The target is a response regulator from Mucilaginibacter.

Target sequence: MKMNKNILIVDDDSDMVELICLILEEEGYNTWTLTSGEVIEKTMQTFKPDLILMDVMLADLDGRELCRKLKESADTNHIPVILISGSHELNLPDEGLGAPDGFIHKPFDINTLVQKVGNRLAA

Starting binder sequence: SPPSPTQRRLIRLFKVLLRYAAPEDREELQRAIDEYLSLKASDELTSELLKAAADIAFKNPDNEDAQLAIEVIRRFIEKAEQ

All structures and binding effects described here are computed, and none has been measured.

## Step 1: E64I

E64, on the binder's helix 4, rests against the target's loop residues K106 and P107. E64I is predicted to improve binding, and the variant becomes the working design. I64 keeps the same partners, while the binder's E71 loses its contacts with the target's D109 and I110. A nonpolar side chain probably suits the proline ring and the lysine's hydrocarbon stem better than a carboxylate does.

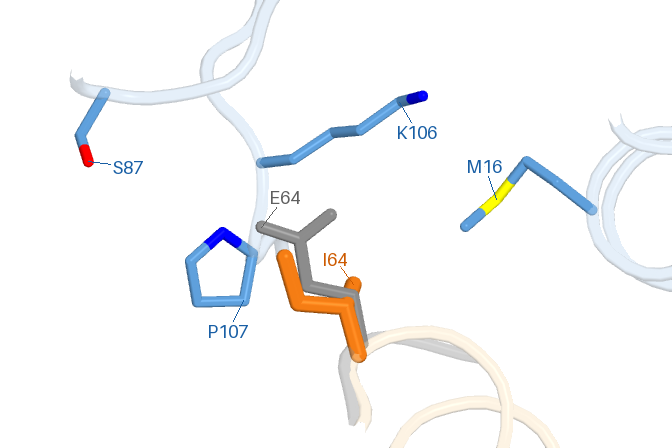
E64I near the target's K106 and P107, with the old side chain gray, the new one orange and target residues blue. Here and below, any dashes link polar atoms that lie close in one sampled model; the discussion ignores those that don't recur across predictions.

## Step 2: R75W

R75, on helix 4, forms a salt bridge with the target's E27, hydrogen-bonds to N111 and touches I110. The R75W variant is expected to bind on par with the working design, and it is not kept. Tryptophan lies against the target's I23, E26, E27 and I110, and the binder's I64 slips off P107. Broader packing seems to roughly offset the lost polar bonds.

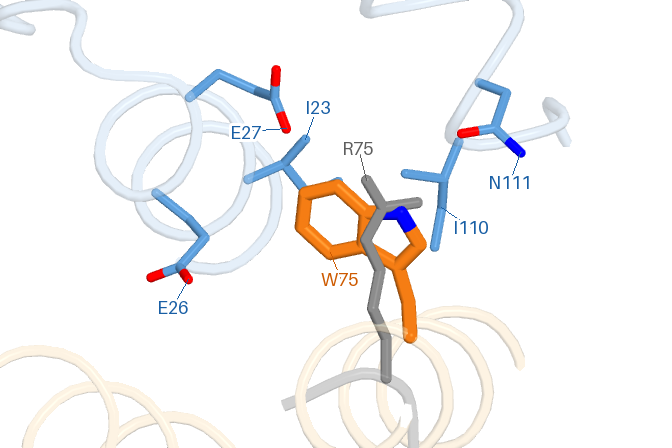
R75W with the target's I23, E26, E27, I110 and N111.

## Step 3: R9I and I64W

R9, on helix 1, touches the target's L22 and pairs with E26, while I64 sits on K106 and P107. Together, R9I and I64W are predicted to make a much worse binder and are dropped. I9 keeps only L22, and W64 only P107. The missing salt bridge or an awkward fit of the large ring could each be responsible.

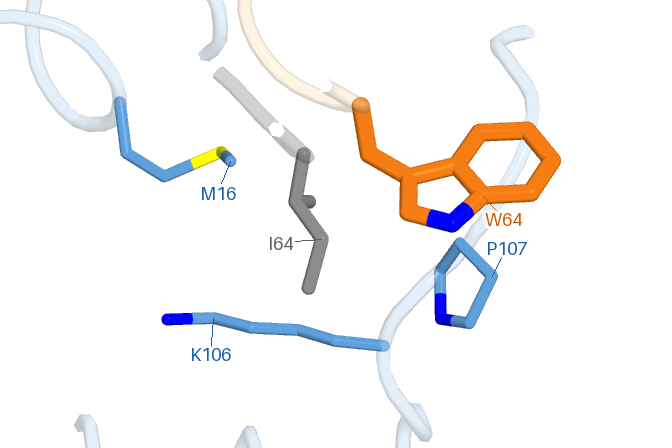
I64W with the target's M16, K106 and P107.

## Step 4: R12Q and Y20F

On helix 1, R12 makes salt bridges to the target's E18 and E25 and lies on L22, and Y20 hydrogen-bonds to the target's D15. The variant with R12Q and Y20F performs far worse than the working design in the prediction and is set aside. It cannot be placed reliably on the target. Removing both a positive charge and a hydroxyl probably loosens the hold on this acidic helix.

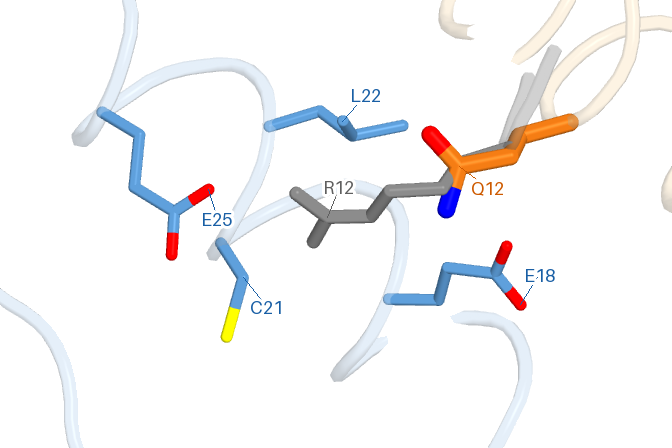
R12Q with the target's E18, L22 and E25.

## Step 5: E71Y

E71, on helix 4, now only grazes the target's I110. The computed result for E71Y is a large loss in affinity, so glutamate stays. No dependable bound arrangement emerges. A bulky ring may be hard to accommodate here, but the slight original contact does not explain so large an effect.

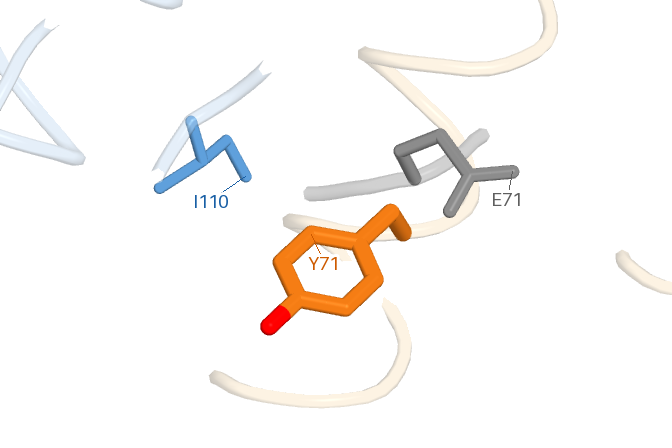
E71Y beside the target's I110.

## Step 6: D65T, R75W and K79R

All of these are on helix 4. D65 touches the target's M16 and sits near the like charges of D13 and D15. R75 contacts the target's E27, I110 and N111, and K79 pairs with E26. Combined, D65T, R75W and K79R are predicted to strengthen binding, and all enter the working design.

T65 hydrogen-bonds to the target's D13 and rests on D15 and M16. W75 packs as in step 2, and R79 pairs with both E26 and E27. On helix 1, T6 gains a hydrogen bond to the target's E26, and R9 settles against E25. Trading repulsion for a hydrogen bond at position 65 is a plausible reason, especially as R75W alone was neutral, but the individual shares are unknown.

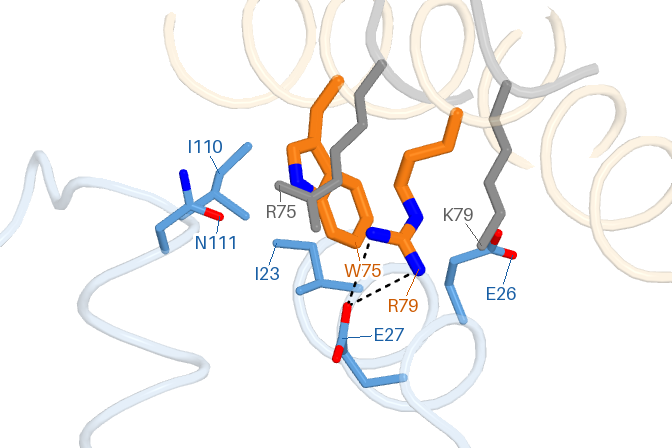
R75W and K79R with the target's I23, E26, E27 and I110.

## Step 7: R12K, L13Q and R19Q

On helix 1, R12 pairs with the target's E18 and E25, L13 leans on L22, and R19 forms a salt bridge with D15. With R12K, L13Q and R19Q, the variant is expected to bind far more weakly than the working design and is discarded. K12 hardly reaches E18, Q13 stays on L22, and Q19 offers D15 a neutral hydrogen bond. The binder's T6 also leaves the target's E26. The lost salt bridges are a likely cause, and lysine does not reproduce R12's contacts in this combination.

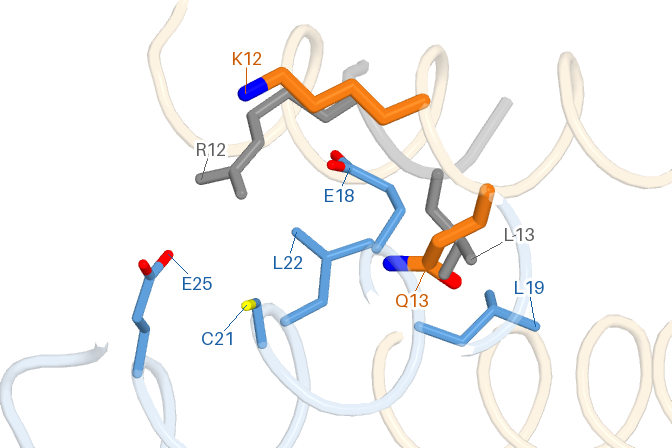
R12K and L13Q with the target's E18, L19, L22 and E25.

## Step 8: R12S

This step changes only R12, which spans the target's E18, L22 and E25. R12S is modelled as a much poorer binder and is not adopted. Serine still touches L22, but the salt bridges disappear, and the binder's T6 no longer packs against the target's E26. The single change shows that R12 matters in its own right, probably because its long, charged side chain reaches both glutamates.

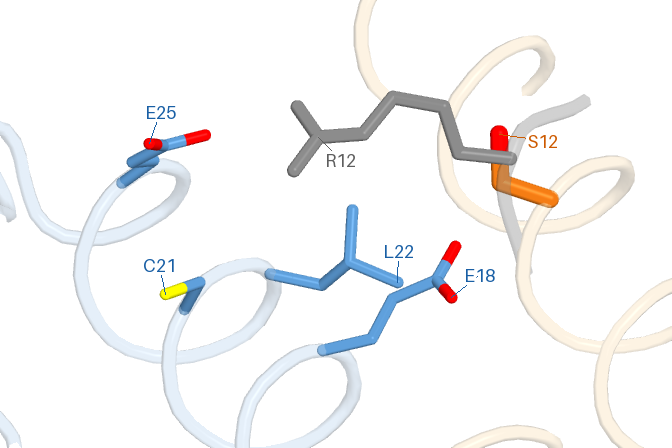
R12S with the target's E18, L22 and E25.

## Step 9: R12H and V16A

R12 bridges the target's E18 and E25, and V16, a turn further along helix 1, nestles against D15, E18 and L19. The variant carrying R12H and V16A fares far worse than the working design in the model, so neither change stays. H12 hydrogen-bonds to E18 but gives up E25 and L22, and A16 makes no lasting contact. Both replacements appear too short to cover the original surface.

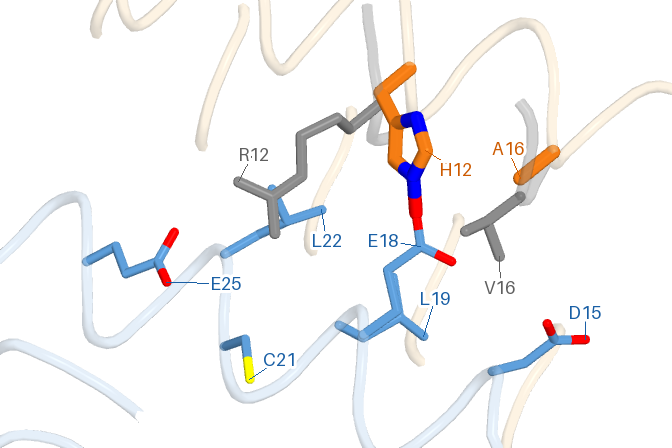
R12H and V16A with the target's D15, E18, L19, L22 and E25.

## Step 10: E71A

E71 lies at the edge of the interface, just brushing the target's I110. For E71A, the prediction is no real difference in affinity, and the working design is unchanged. Alanine touches I110 just as lightly. The glutamate seems to contribute little, which suggests that the trouble in step 5 comes from adding tyrosine.

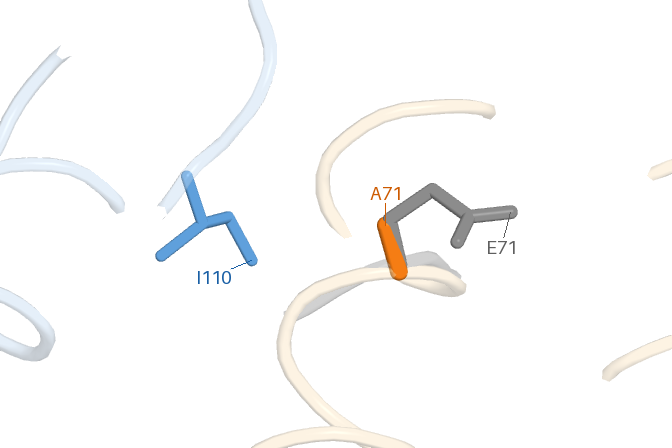
E71A beside the target's I110.

## Step 11: R12E

R12 supplies a positive charge between the target's E18 and E25. R12E is predicted to weaken binding and is left out. E12 still lies on the target's L22, but now places a negative charge near E18. Losing the salt bridges probably hurts here as it does with serine. The predicted loss is smaller than for R12S despite the repulsion, a difference the contacts do not clearly explain.

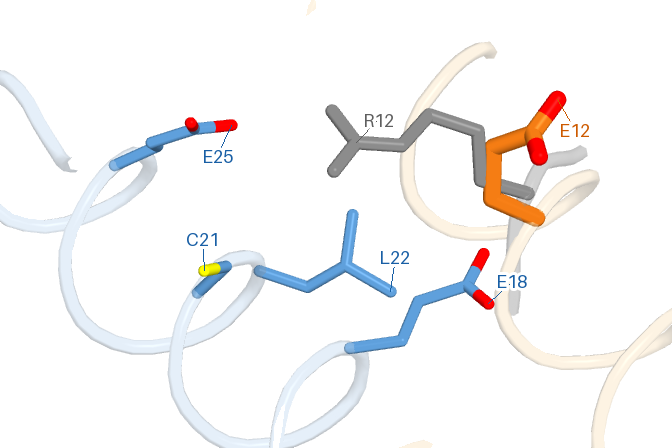
R12E with the target's E18, L22 and E25.

## Step 12: R9L, R19N and L68F

R9 lies along the target's L22, E25 and E26, pairing with E26, and R19 pairs with D15. L68, on helix 4, sits against the target's M16, L19 and F108. The R9L, R19N and L68F variant is predicted to bind more weakly than the working design and is not retained.

L9 keeps only L22, N19 hydrogen-bonds to D15, and the binder's T6 lets go of E26. F68 extends its packing to the target's I23 and I110. Any benefit from the larger ring is probably outweighed by the lost salt bridges, though phenylalanine is not tested alone.

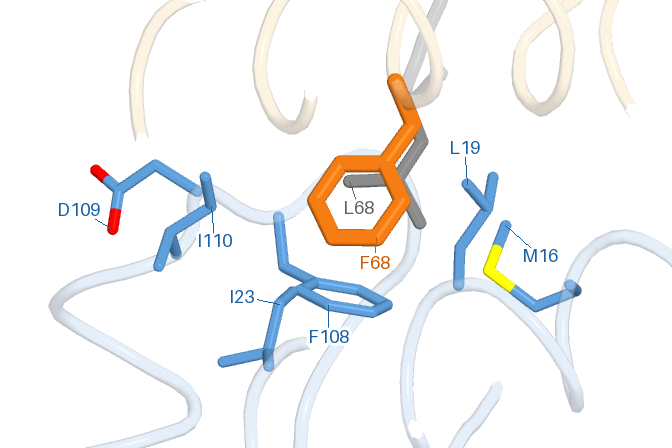
L68F with the target's M16, L19, I23, F108 and I110.

## Step 13: Q67R and W75E

On helix 4, Q67 has no consistent target partner, and W75 covers the target's I23, E26, E27 and I110. Q67R with W75E is computed to be a neutral change and is not carried forward. R67 just brushes the target's P107, and E75 retains only I110. The binder's L68 picks up the target's I23, while E71 moves against the like-charged D109. Tryptophan therefore looks dispensable, although these other shifts may mask a cost.

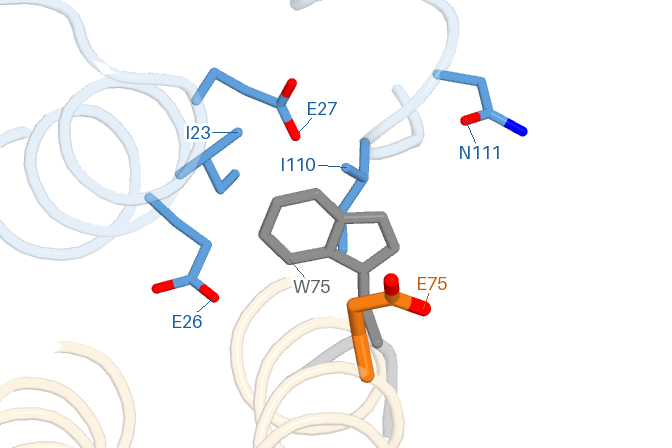
W75E with the target's I23, E26, E27 and I110.

## Step 14: L68I

L68 occupies the nonpolar patch formed by the target's M16, L19 and F108. The L68I variant performs on par with the working design in the prediction, so leucine remains. Isoleucine keeps those partners and adds P107. The binder's V72 also reaches the target's L19, and W75 hydrogen-bonds to N111. The patch seems to accept either aliphatic shape, and the extra contacts bring no predicted gain.

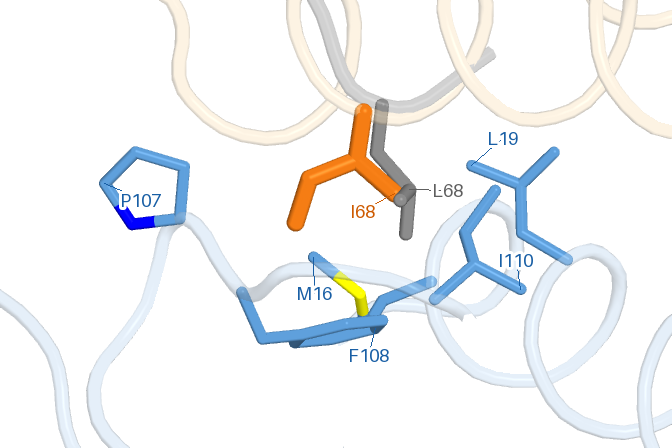
L68I with the target's M16, L19, P107 and F108.

## Step 15: L13A and R79K

L13, on helix 1, touches the target's L22, and R79, on helix 4, pairs with E26 and E27. The predicted effect of L13A with R79K is a gain in affinity, and both join the working design.

A13 only skims the target's L19 and L22. The restored K79 rests on E26 and pairs with E27. Elsewhere, the binder's R9 adds a salt bridge to the target's E25, and V72 reaches L19. A smaller residue at position 13 may let its neighbors settle closer, but neither change is isolated.

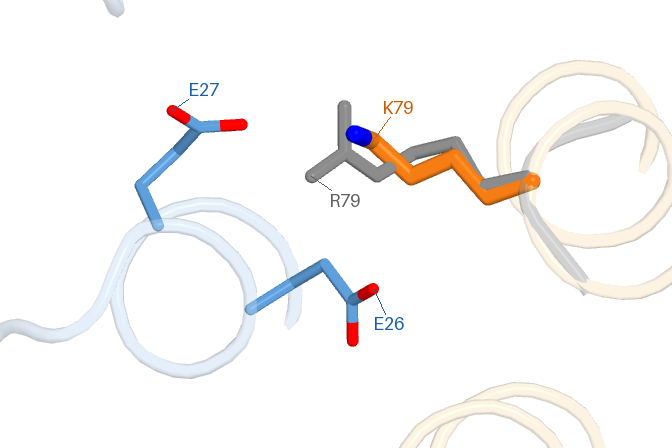
R79K with the target's E26 and E27.

## Step 16: R12A, L68E and K79Q

R12 pairs with the target's E18 and E25, L68 lies on M16, L19 and F108, and K79 contacts E26 and E27. Together, R12A, L68E and K79Q are predicted to weaken binding severely and are dropped. The binder shifts to a different pose, with A12 against the target's D15 and E18 and neither E68 nor Q79 holding a partner. Removing salt bridges while bringing a charge to the nonpolar patch probably undermines the original arrangement.

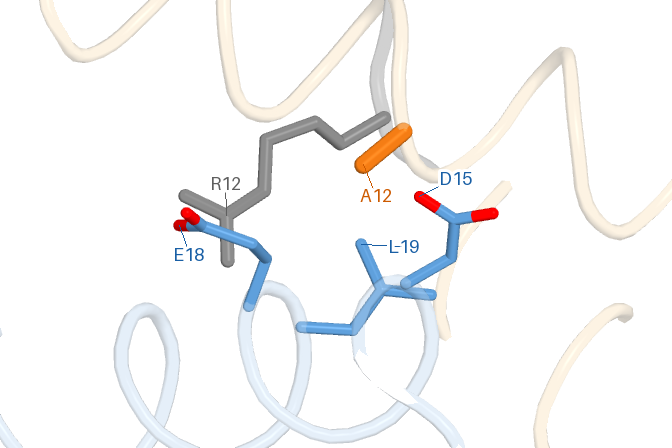
R12A with the target's D15, E18 and L19, the old binder laid onto the new pose.

## Step 17: A69P

A69, within helix 4, touches the target's L19. The A69P variant is expected to bind more weakly than the working design and is not kept. Proline still meets L19, but the binder's T65 and Y20 lose their hydrogen bonds to the target's D13 and D15, respectively. Proline lacks the backbone NH that a helix relies on, so local distortion is a likely cause.

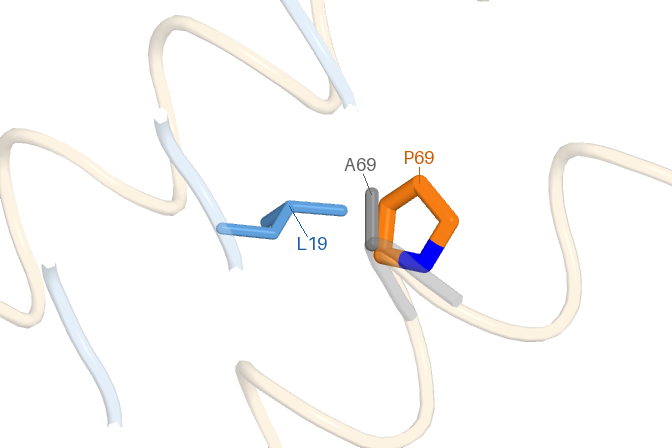
A69P beside the target's L19.

## Step 18: V16H

V16, on helix 1, fits against the target's D15, E18 and L19. V16H is modelled as a worse binder, and valine stays. Histidine hydrogen-bonds to D15 and still touches E18, but loses L19, while the binder's Y20 stops packing on D15. The new polar bond apparently fails to make up for valine's nonpolar fit.

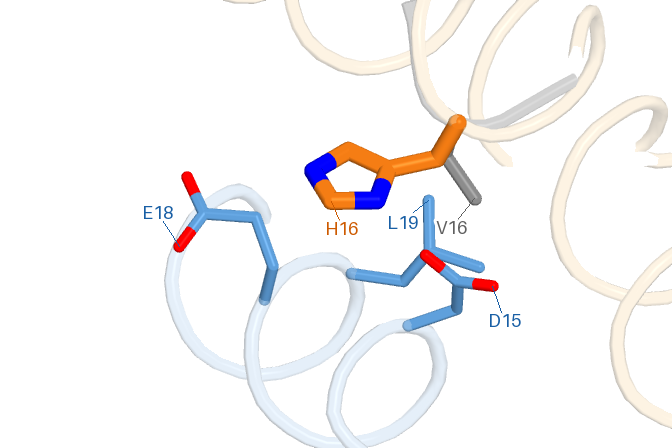
V16H with the target's D15, E18 and L19.

## The resulting design

The best design overall comes from step 15 and differs from the start by L13A, E64I, D65T and R75W. It is predicted to bind far better than the starting binder, with a confidently modelled interface.

Final sequence: SPPSPTQRRLIRAFKVLLRYAAPEDREELQRAIDEYLSLKASDELTSELLKAAADIAFKNPDNITAQLAIEVIRWFIEKAEQ

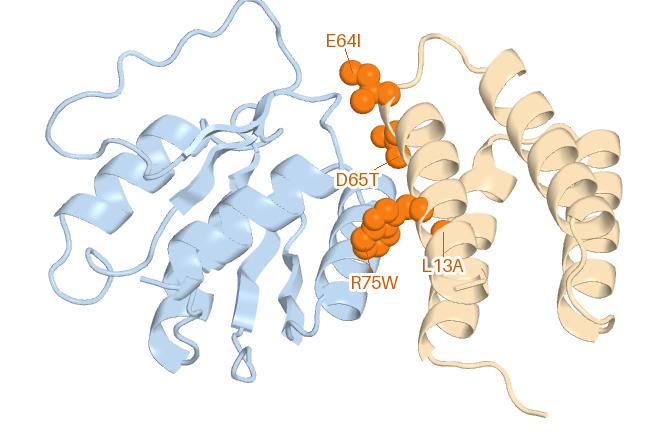
The final complex, with the target pale blue, the binder pale orange and side chains that differ from the start as orange spheres.

## What the target wants

The predictions favor a binder that covers the target's nonpolar surface and meets the surrounding acids with positive charges and hydrogen-bond donors. On helix 1, the clearest requirement is arginine at position 12, facing the target's E18 and E25. R9 serves the target's E25 and E26, T6 bonds to E26, and R19 and Y20 hold D15, although none of these is tested alone. Position 16 favors a compact nonpolar residue that reaches the target's L19, and alanine at position 13 is part of a favorable pair.

On helix 4, the predictions favor isoleucine at position 64 against the target's K106 and P107, and leucine or isoleucine at 68 against M16, L19 and F108. A69, V72 and F76 extend the packing over the target's L19, L22, I23 and I110. Neutral, polar T65 appears to suit the target's D13 and D15, and a positive residue at 79 complements E26 and E27. Position 75 is comparatively tolerant.

The predictions argue against replacing R12, stripping salt bridges from helix 1, or introducing histidine at 16, proline at 69 or tyrosine at 71. An acid at 68 also looks unfavorable, though it is seen only alongside other changes.